Target, a DUF7344 domain-containing protein from Natronoarchaeum: MVGTTTDTAAIAPLAHERRRTVLRRLREYGMPMTLADLADEVVGSENDEPVPELSGEEVTRVAARLHHVDLPKLAEAGFLTYDLQTNVVRLSERGETFDYETIPMAMP

Starting antibody Fv, with heavy chain (HC) and light chain (LC) each numbered sequentially: VH: EVQLLESGGRLVQPGGSLTLSCAASGFDFDRNYMSWLRQAPGKGLEWVSGIFVYRGTTYYAASVKGRFTISRDNSKNTLYLQMNSLTADDTAVYYCAKGPSGTPSDPYHSYWGQGTLVTVSS VL: DIQMTQSPSTLSASVGDRVNITCRASQSIDNYLAWYQQKPGKAPKFLMYKIGKSATGVPSRFSGSGSGTEFTLTISSLQPDDFATYYCQHYYSGAWTFGQGTKVEIK

Predicted complex (target, then binder):
């Protein structure tokens, strides 16, 4: 049987839905995103309904959480890189290819 | 299969306005970065405008900023380009393009339509 | 804006030749580099992405290399179907930029 230690270590950071949303959006767009653009995408996704105009306060709060918590954890686990000088986030090869179907994710 | 079909190109006078449309099918339209590009006769490819379709964040080339507006209707899987204050420099074939996608079935593939001709002439 | 500069502008070659086309970016674009092929009267054809990954149906004689700011498209043995204009493009940001093109002509 195939060893799953590497896959298991990757699963822990992905228990948080926001972090799965980050990876999904980066993968779906197929290009790097700035922290600001990514915060917009996350806020839009988390409100469950399309929200074409976002609260500046909510976006700022989410951006701070992404910057201090979620992006560092995803980078540490090898799913993405986060360039602090440019605020650009991009998937690593692992982030591009990881099979989310193996995570016991709740249905909505 | 992915299909992109541009329409709306025609002859217009300088200073005029025109709206282009791009009908999209065969992929999750609202999960993509979409662009308009153009090619003037005998010239190279020029990017015009792009949009993150889900949230509607937009980007414009300097040559069209303030004159052109990119938009979309996610319920119709349709991308639009509103072009105002047209000049002869805007004469080109206009292409609609899907940016790369990270889906398992079509990772990082870009698709282009066949183009629609806009001619700006007195 | 990230500028993309191609060289040469025109290249004359014979069937069977090895052809190299160079593309330089004004700043690092990491590996977010694509190549397109365009024949007269046709829409551009997507050729390569992520520097050296081939689009579906692209012959193996096409390869891409480079990193950061300097990239090369190589055709290992030029075929009659390969006489066309080639464009590089970055997609490191929402504001895409194309090189000015390299026309590959029969010698």
């Amino acid at each position: 049987m195939v060893g799953t230690t590497t896959d298991t270590a990757a699963i822990a950071p992905l228990a948080h839905e926001r972090r799965r949303t980050v990876l999904r959006r980066l993968r779906e767009y197929g290009m790097p995103m700035t922290l600001a653009d990514l915060a917009d995408e996350v806020v839009g996704s988390e409100n469950d309904e399309p929200v074409p105009e976002l609260s500046g306060e909510e976006v700022t709060r989410v951006a701070a959480r992404l910057h201090h918590v979620d992006l560092p954890k995803l980078a540490e686990a090898g799913f993405l890189t986060y360039d602090l000088q440019t605020n650009v986030v991009r998937l690593s090869e692992r982030g591009e290819t990881f099979d989310y179907e193996t995570i016991p994710m709740a249905m909505p | 299969e992915v299909q992109l079909l541009e329409s709306g190109g025609r002859l217009v006078q300088p200073g005029g306005s025109l709206t282009l449309s791009c009908a999209a099918s065969g992929f999750d339209f609202d999960r993509n970065y979409m662009s308009w590009l153009r090619q003037a006769p005998g010239k190279g490819l020029e990017w015009v405008s792009g949009i993150f379709v889900y949230r509607g964040t937009t980007y414009y080339a300097a040559s069209v900023k303030g004159r052109f507006t990119i938009s979309r209707d996610n319920s119709k899987n349709t991308l639009y380009l509103q072009m105002n204050s047209l000049t002869a420099d805007d004469t080109a074939v206009y292409y609609c393009a899907k940016g790369p996608s990270g889906t398992p079935s079509d990772p990082y593939h870009s698709y282009w339509g066949q183009g629609t001709l806009v001619t700006v002439s007195s | 804006d990230i500028q993309m500069t191609q060289s040469p502008s025109t290249l004359s070659a014979s069937v069977g030749d090895r052809v190299n086309i160079t593309c330089r970016a004004s700043q690092s674009i990491d590996n977010y580099l694509a190549w397109y092929q365009q024949k007269p009267g046709k829409a551009p054809k997507f050729l390569m992405y992520k520097i050296g990954k081939s689009a579906t149906g692209v012959p193996s004689r096409f390869s891409g290399s480079g990193s950061g700011t300097e990239f090369t498209l190589t055709i290992s043995s030029l075929q009659p179907d390969d006489f066309a204009t080639y464009y590089c493009q970055h997609y490191y940001s929402g504001a895409w930029t194309f090189g000015q093109g390299t026309k590959v002509e029969i010698k």

The site centres on the target loop G30 to T34, which carries M31, P32 and M33. Helices beside it supply Y29, the basic R25 and R27, and the acidic E28, D37, D40 and E41. A strand bearing R90 and a helix bearing E93 and E96 complete the surface.

All structures here are computed, and every change in binding comes from a model's assessment of the interface, not from experiment. Each variant is compared with the template, the best design so far.

## Variant 1

Two LC edits come together: Y to L at position 32 and Y to R at position 92. Both tyrosines rest on target P32, and Y32 also meets target M31 and R90. The modelled interaction gets weaker. No reliable pose emerges; the loss of rings against the proline may matter.

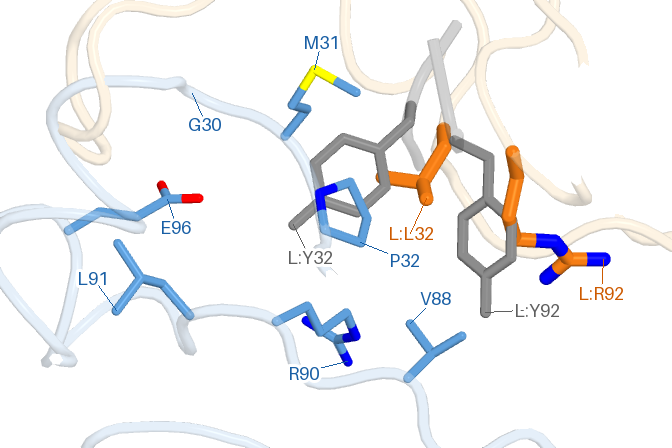
LC Y32L and Y92R near target M31, P32 and R90, with old side chains gray, new ones orange and target residues blue. Dashes in these pictures mark polar contacts in a single prediction; a bond that most other predictions lack is treated as absent in the text.

## Variant 2

The edits are HC N to D at position 32, HC R to N at position 55 and LC Y to H at position 92. N32 grazes target Y29, R55 contacts target E41 and V51, and Y92 covers target P32. The modelled interaction gets much weaker. With the pose uncertain, no single edit can be blamed.

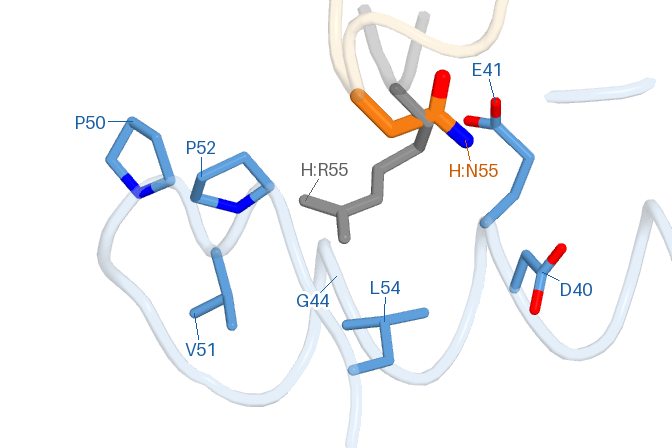
HC R55N near target D40, E41 and V51.

## Variant 3

The HC takes T to S at position 57, P to E at position 104 and P to V at position 107. T57 brushes target D37 and D40; neither proline makes steady contact. The modelled interaction strengthens, and this becomes the template. S57 hydrogen-bonds to both aspartates, while E104 and V107 form no lasting contact. Serine is a plausible contributor, but removing prolines could also reshape CDR-H3.

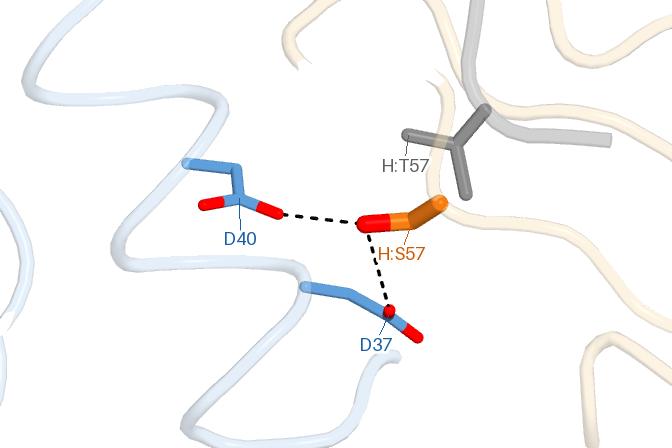
HC T57S beside target D37 and D40.

## Variant 4

This variant combines HC Y to R at position 33, HC F to Y at position 52 and LC Y to V at position 91. All three original rings touch target M31, and the HC pair also meets target Y29. A far weaker modelled interaction results. The model cannot place the binder confidently, perhaps because the methionine's aromatic surroundings are disrupted.

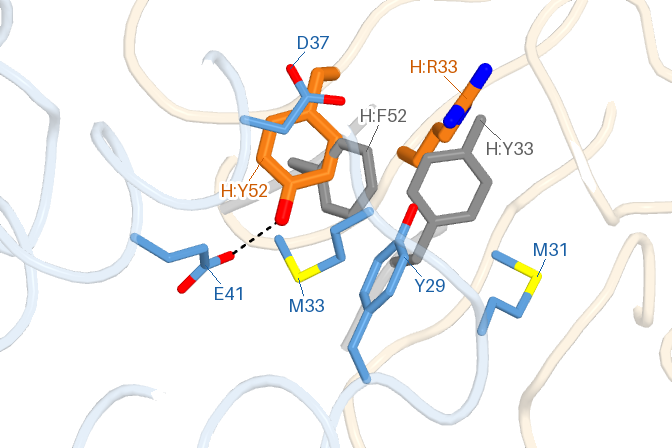
HC F52Y and Y33R around target Y29 and M31.

## Variant 5

HC V to P at position 53 accompanies LC Y to L at position 91. V53 lies against target Y29 and hydrogen-bonds through its backbone to target Y29 and E41; Y91 touches target M31. The modelled interaction weakens sharply. No dependable pose shows which edit is responsible.

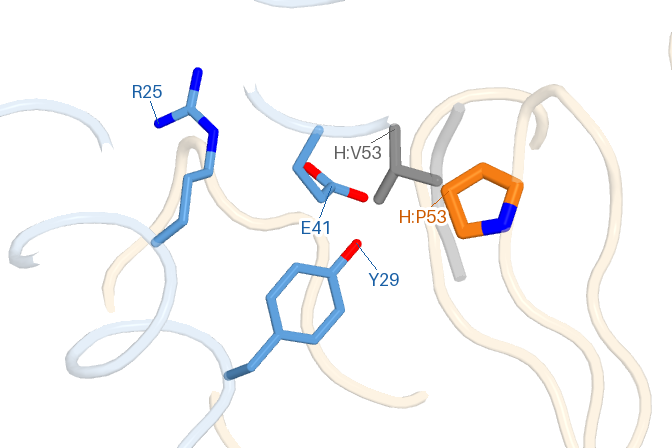
HC V53P near target Y29 and E41.

## Variant 6

HC V to P at position 53 now appears alone, replacing the valine bonded to target Y29 and E41. The modelled interaction gets weaker. The pose shifts, and P53 only skims those residues. Proline has no backbone NH to donate, a likely cost where this backbone is hydrogen-bonded. The steeper fall in variant 5 suggests that LC L91 adds its own penalty.

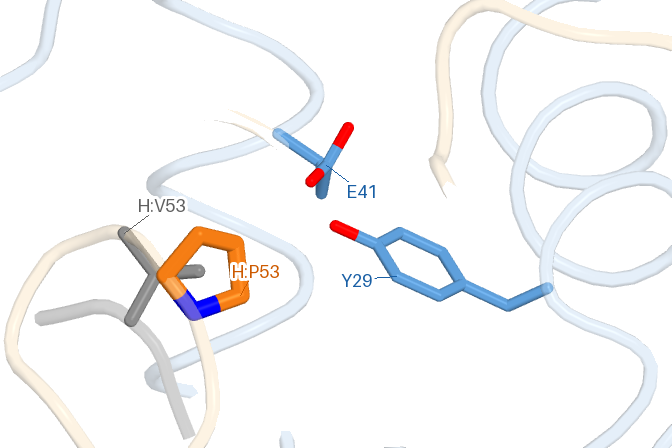
HC V53P beside target Y29 and E41.

## Variant 7

The edits are HC D to W at position 30 and LC K to R at position 50. D30 hardly reaches target R25, while K50 forms a salt bridge with target E96. The modelled interaction weakens. W30 finds target P50, but R50 loses the bridge. Keeping a charge evidently need not keep an ion pair, though either edit could be responsible.

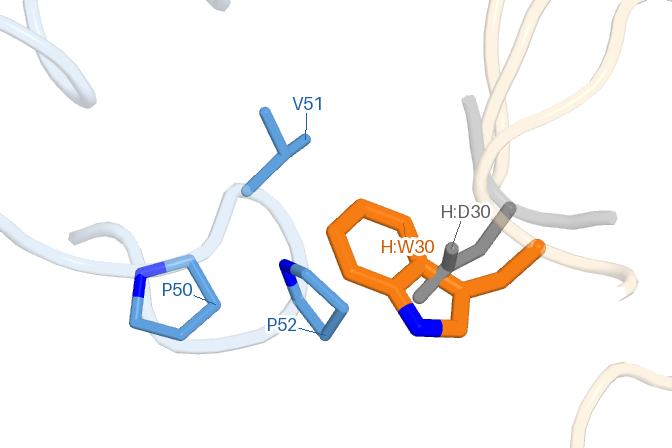
HC D30W near target P50, V51 and P52.

## Variant 8

HC V to P at position 53 is paired with LC G to F at position 94. V53 bonds to target Y29 and E41, and G94 scarcely touches target M31. The modelled interaction is about unchanged, so the template stays. F94 spreads across target M31 to T34. Judging from variant 6, this added packing probably offsets the proline's cost.

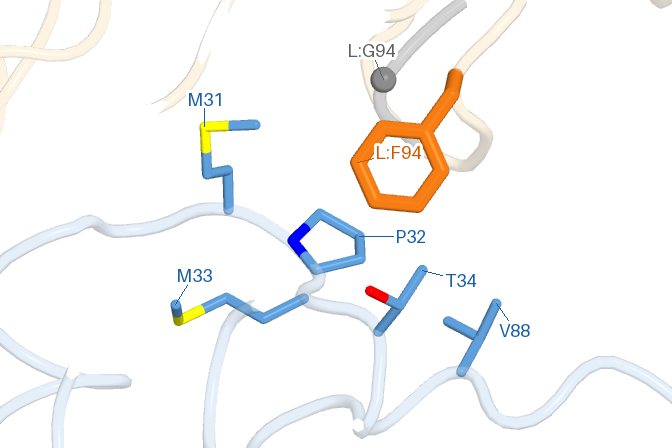
LC G94F along target M31 to T34.

## Variant 9

The LC takes D to Q at position 30 and Y to L at position 92. D30 forms a salt bridge with target R90, and Y92 lies on target P32. The modelled interaction comes out weaker. Both replacements make only glancing contact, so losing the charge, the ring or both may explain it.

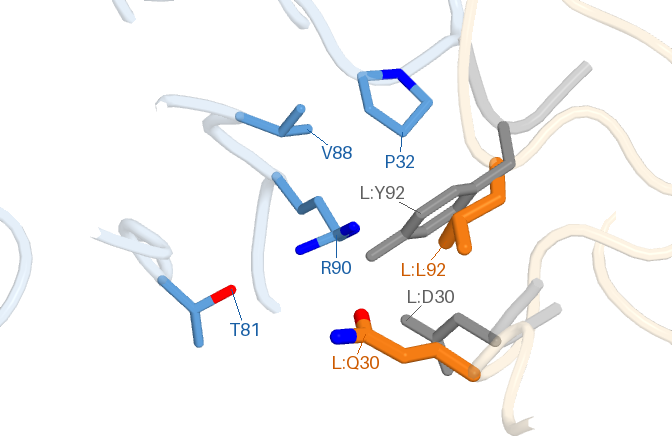
LC Y92L and D30Q near target P32 and R90.

## Variant 10

The single edit is HC R to S at position 55. In the current template, R55 rests on target L54 and hydrogen-bonds to its backbone. The modelled interaction gets much stronger, giving a new template. S55 settles against target D40 and E41 and hydrogen-bonds to E41, while HC Y59 gains a bond to target T34. Arginine forms no salt bridge here despite the nearby acids; a compact hydroxyl side chain seems to fit them better.

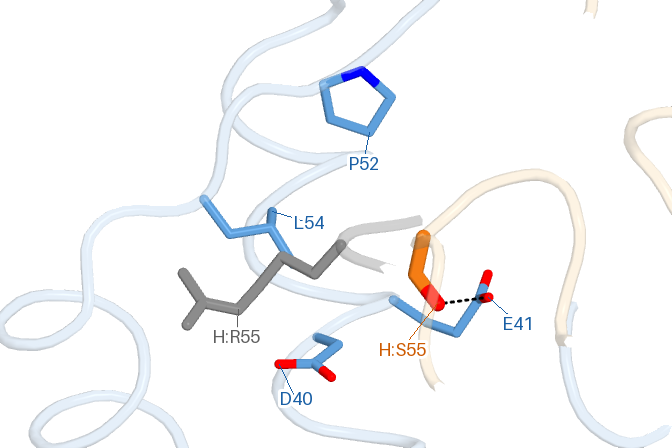
HC R55S near target D40, E41 and L54.

## Variant 11

LC D to E at position 30 lengthens the acid paired with target R90. The modelled interaction gets weaker. The bridge survives, but HC Y59 loses its bond to target T34. The extra length may nudge the binder, although the local contacts do not explain the result.

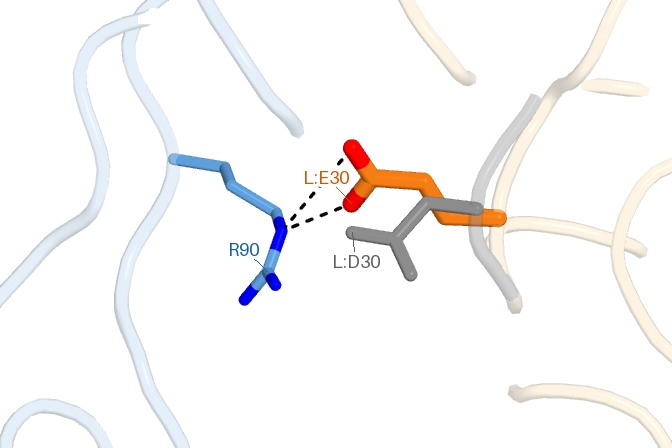
LC D30E beside target R90.

## Variant 12

LC Y to F at position 92 removes the hydroxyl from a ring now resting on target V88. A weaker modelled interaction follows. F92 contacts target P32 and V88, and the HC Y59 bond to target T34 again disappears. Why the hydroxyl matters is unclear.

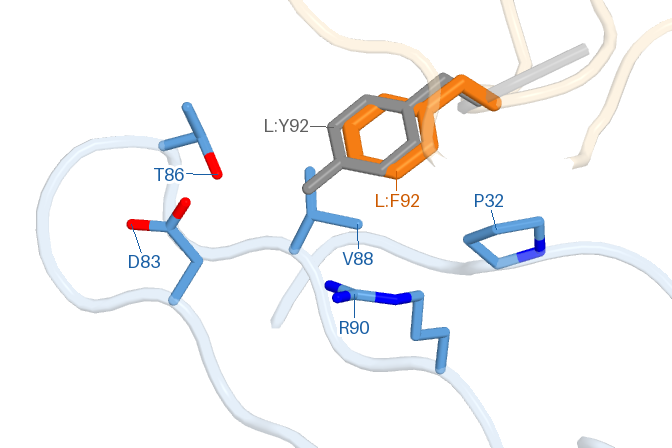
LC Y92F near target P32 and V88.

## Variant 13

HC Y to R at position 59 replaces a tyrosine hydrogen-bonded to target T34 and D37. The modelled interaction holds roughly level, and the template stays. R59 forms salt bridges with target D37 and D40. Exposed ion pairs compete with water, so they may only repay what the tyrosine provided.

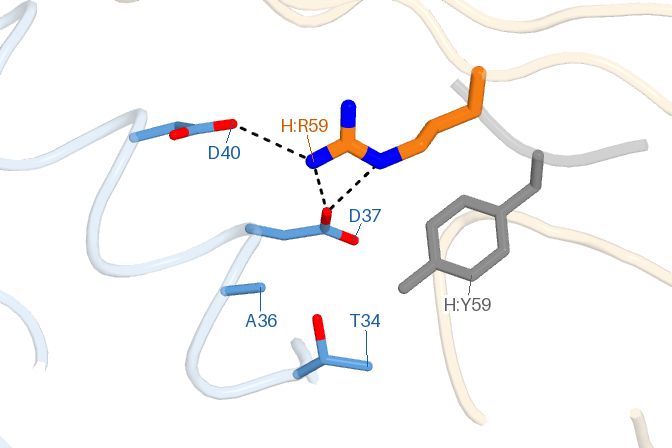
HC Y59R near target T34, D37 and D40.

## Variant 14

HC Y to W at position 33 enlarges a ring that sits against target M31. The modelled interaction becomes far weaker. No trustworthy pose remains, suggesting that this spot needs tyrosine's particular shape or hydroxyl, beyond aromatic character alone.

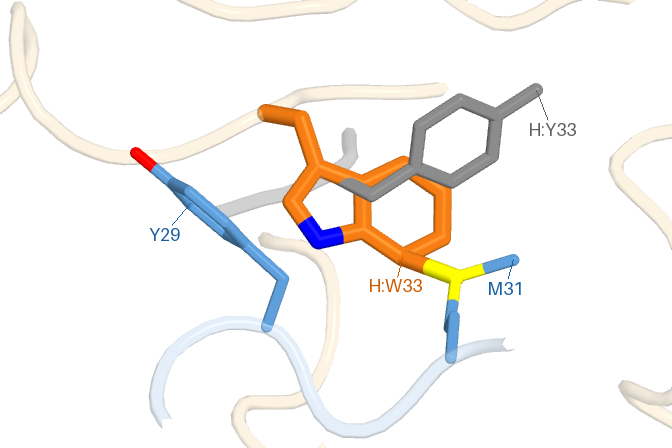
HC Y33W beside target Y29 and M31.

## Variant 15

Y to W is made at both HC position 54 and LC position 32. HC Y54 hydrogen-bonds to the backbone of target G44 and E49; LC Y32 contacts target P32 and R90. The modelled interaction weakens. Both tryptophans pack broadly, but the hydrogen bonds from position 54 vanish, and extra surface may not replace them.

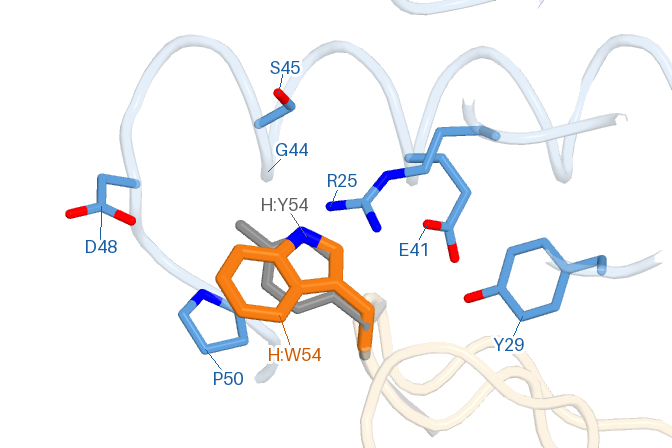
HC Y54W near target R25, E41, G44 and P50.

## Variant 16

The edits are HC N to A at position 32, HC Y to I at position 33 and LC Y to F at position 91. N32 brushes target Y29, and both tyrosines press on target M31. The modelled interaction is greatly weakened. A32 makes no steady contact, I33 meets target Y29 instead, and F91 only grazes M31. Loosened packing around the methionine is a likely cause.

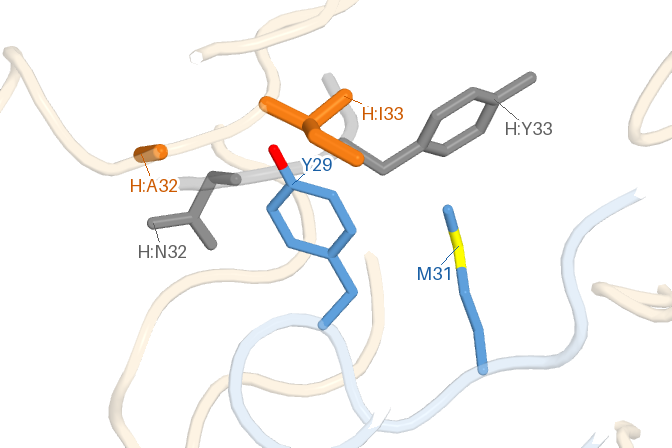
HC Y33I and N32A near target Y29 and M31.

## Variant 17

HC V to P at position 53 joins LC G to Y at position 94. In this template V53 has no steady target contact, and G94 just reaches target M31. The modelled interaction gets stronger, and both edits enter the template. P53 leans on target Y29. Y94 covers target M31 and M33 and hydrogen-bonds to target D37 and the T34 backbone. Tyrosine thus offers packing and polar anchoring, while proline may cost less with no backbone bond left to lose. Neither edit is tested alone on this template.

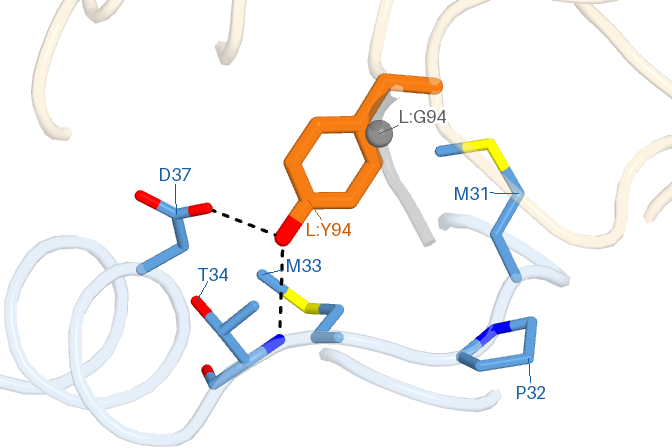
LC G94Y against target M31, M33, T34 and D37.

## Variant 18

The HC takes F to H at position 52 and S to Y at position 55. F52 contacts target Y29, M31, M33 and E41, and S55 hydrogen-bonds to target E41. The modelled interaction gets much weaker. The pose is unresolved; a polar ring among methionines and added bulk beside E41 are both plausible causes.

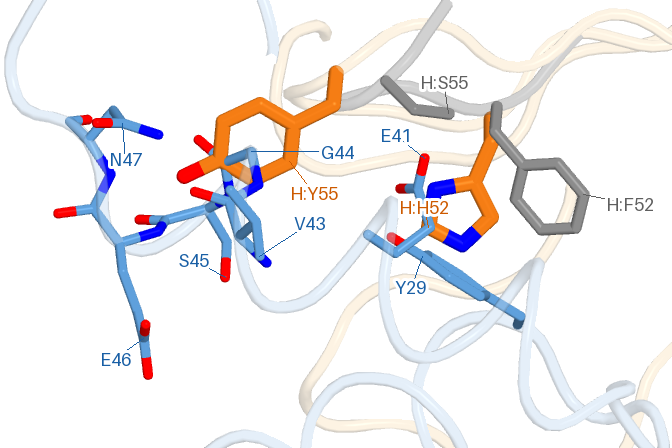
HC S55Y and F52H near target Y29, E41 and G44.

## What the predictions favor

Variant 17 is the best design, with a modelled interaction far stronger than at the start. It carries HC P53, S55, S57, E104 and V107, plus LC Y94.

Final sequence: VH: EVQLLESGGRLVQPGGSLTLSCAASGFDFDRNYMSWLRQAPGKGLEWVSGIFPYSGSTYYAASVKGRFTISRDNSKNTLYLQMNSLTADDTAVYYCAKGPSGTESDVYHSYWGQGTLVTVSS VL: DIQMTQSPSTLSASVGDRVNITCRASQSIDNYLAWYQQKPGKAPKFLMYKIGKSATGVPSRFSGSGSGTEFTLTISSLQPDDFATYYCQHYYSYAWTFGQGTKVEIK

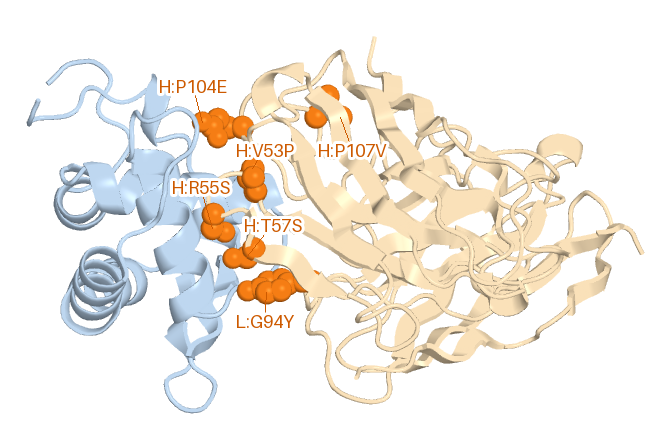
The final complex, target pale blue and binder pale orange, with side chains changed from the start as orange spheres.

The predictions favor an aromatic enclosure for target M31 and P32, built from HC Y33 and F52 with LC Y32, Y92, Y94 and W96, and with LC Y91 on neighbouring target G30. Along the target's acidic helix they favor hydroxyl groups: a small serine at HC 55 for E41, and tyrosines at HC 59 and LC 94 for D37. Arginine at HC 59 does about as well.

Charges belong at the rim, where LC D30 pairs with target R90, LC K50 with target E96 and LC K53 with target E93. HC E104 finally pairs with target R27 too, though it sits near the like charges of target D99 and E101.

The predictions disfavor tryptophan at HC 33, arginine at HC 55, proline at HC 53 while its backbone is bonded to the target, and even the conservative E at LC 30 or F at LC 92. Above all, they favor keeping the existing rings around target M31.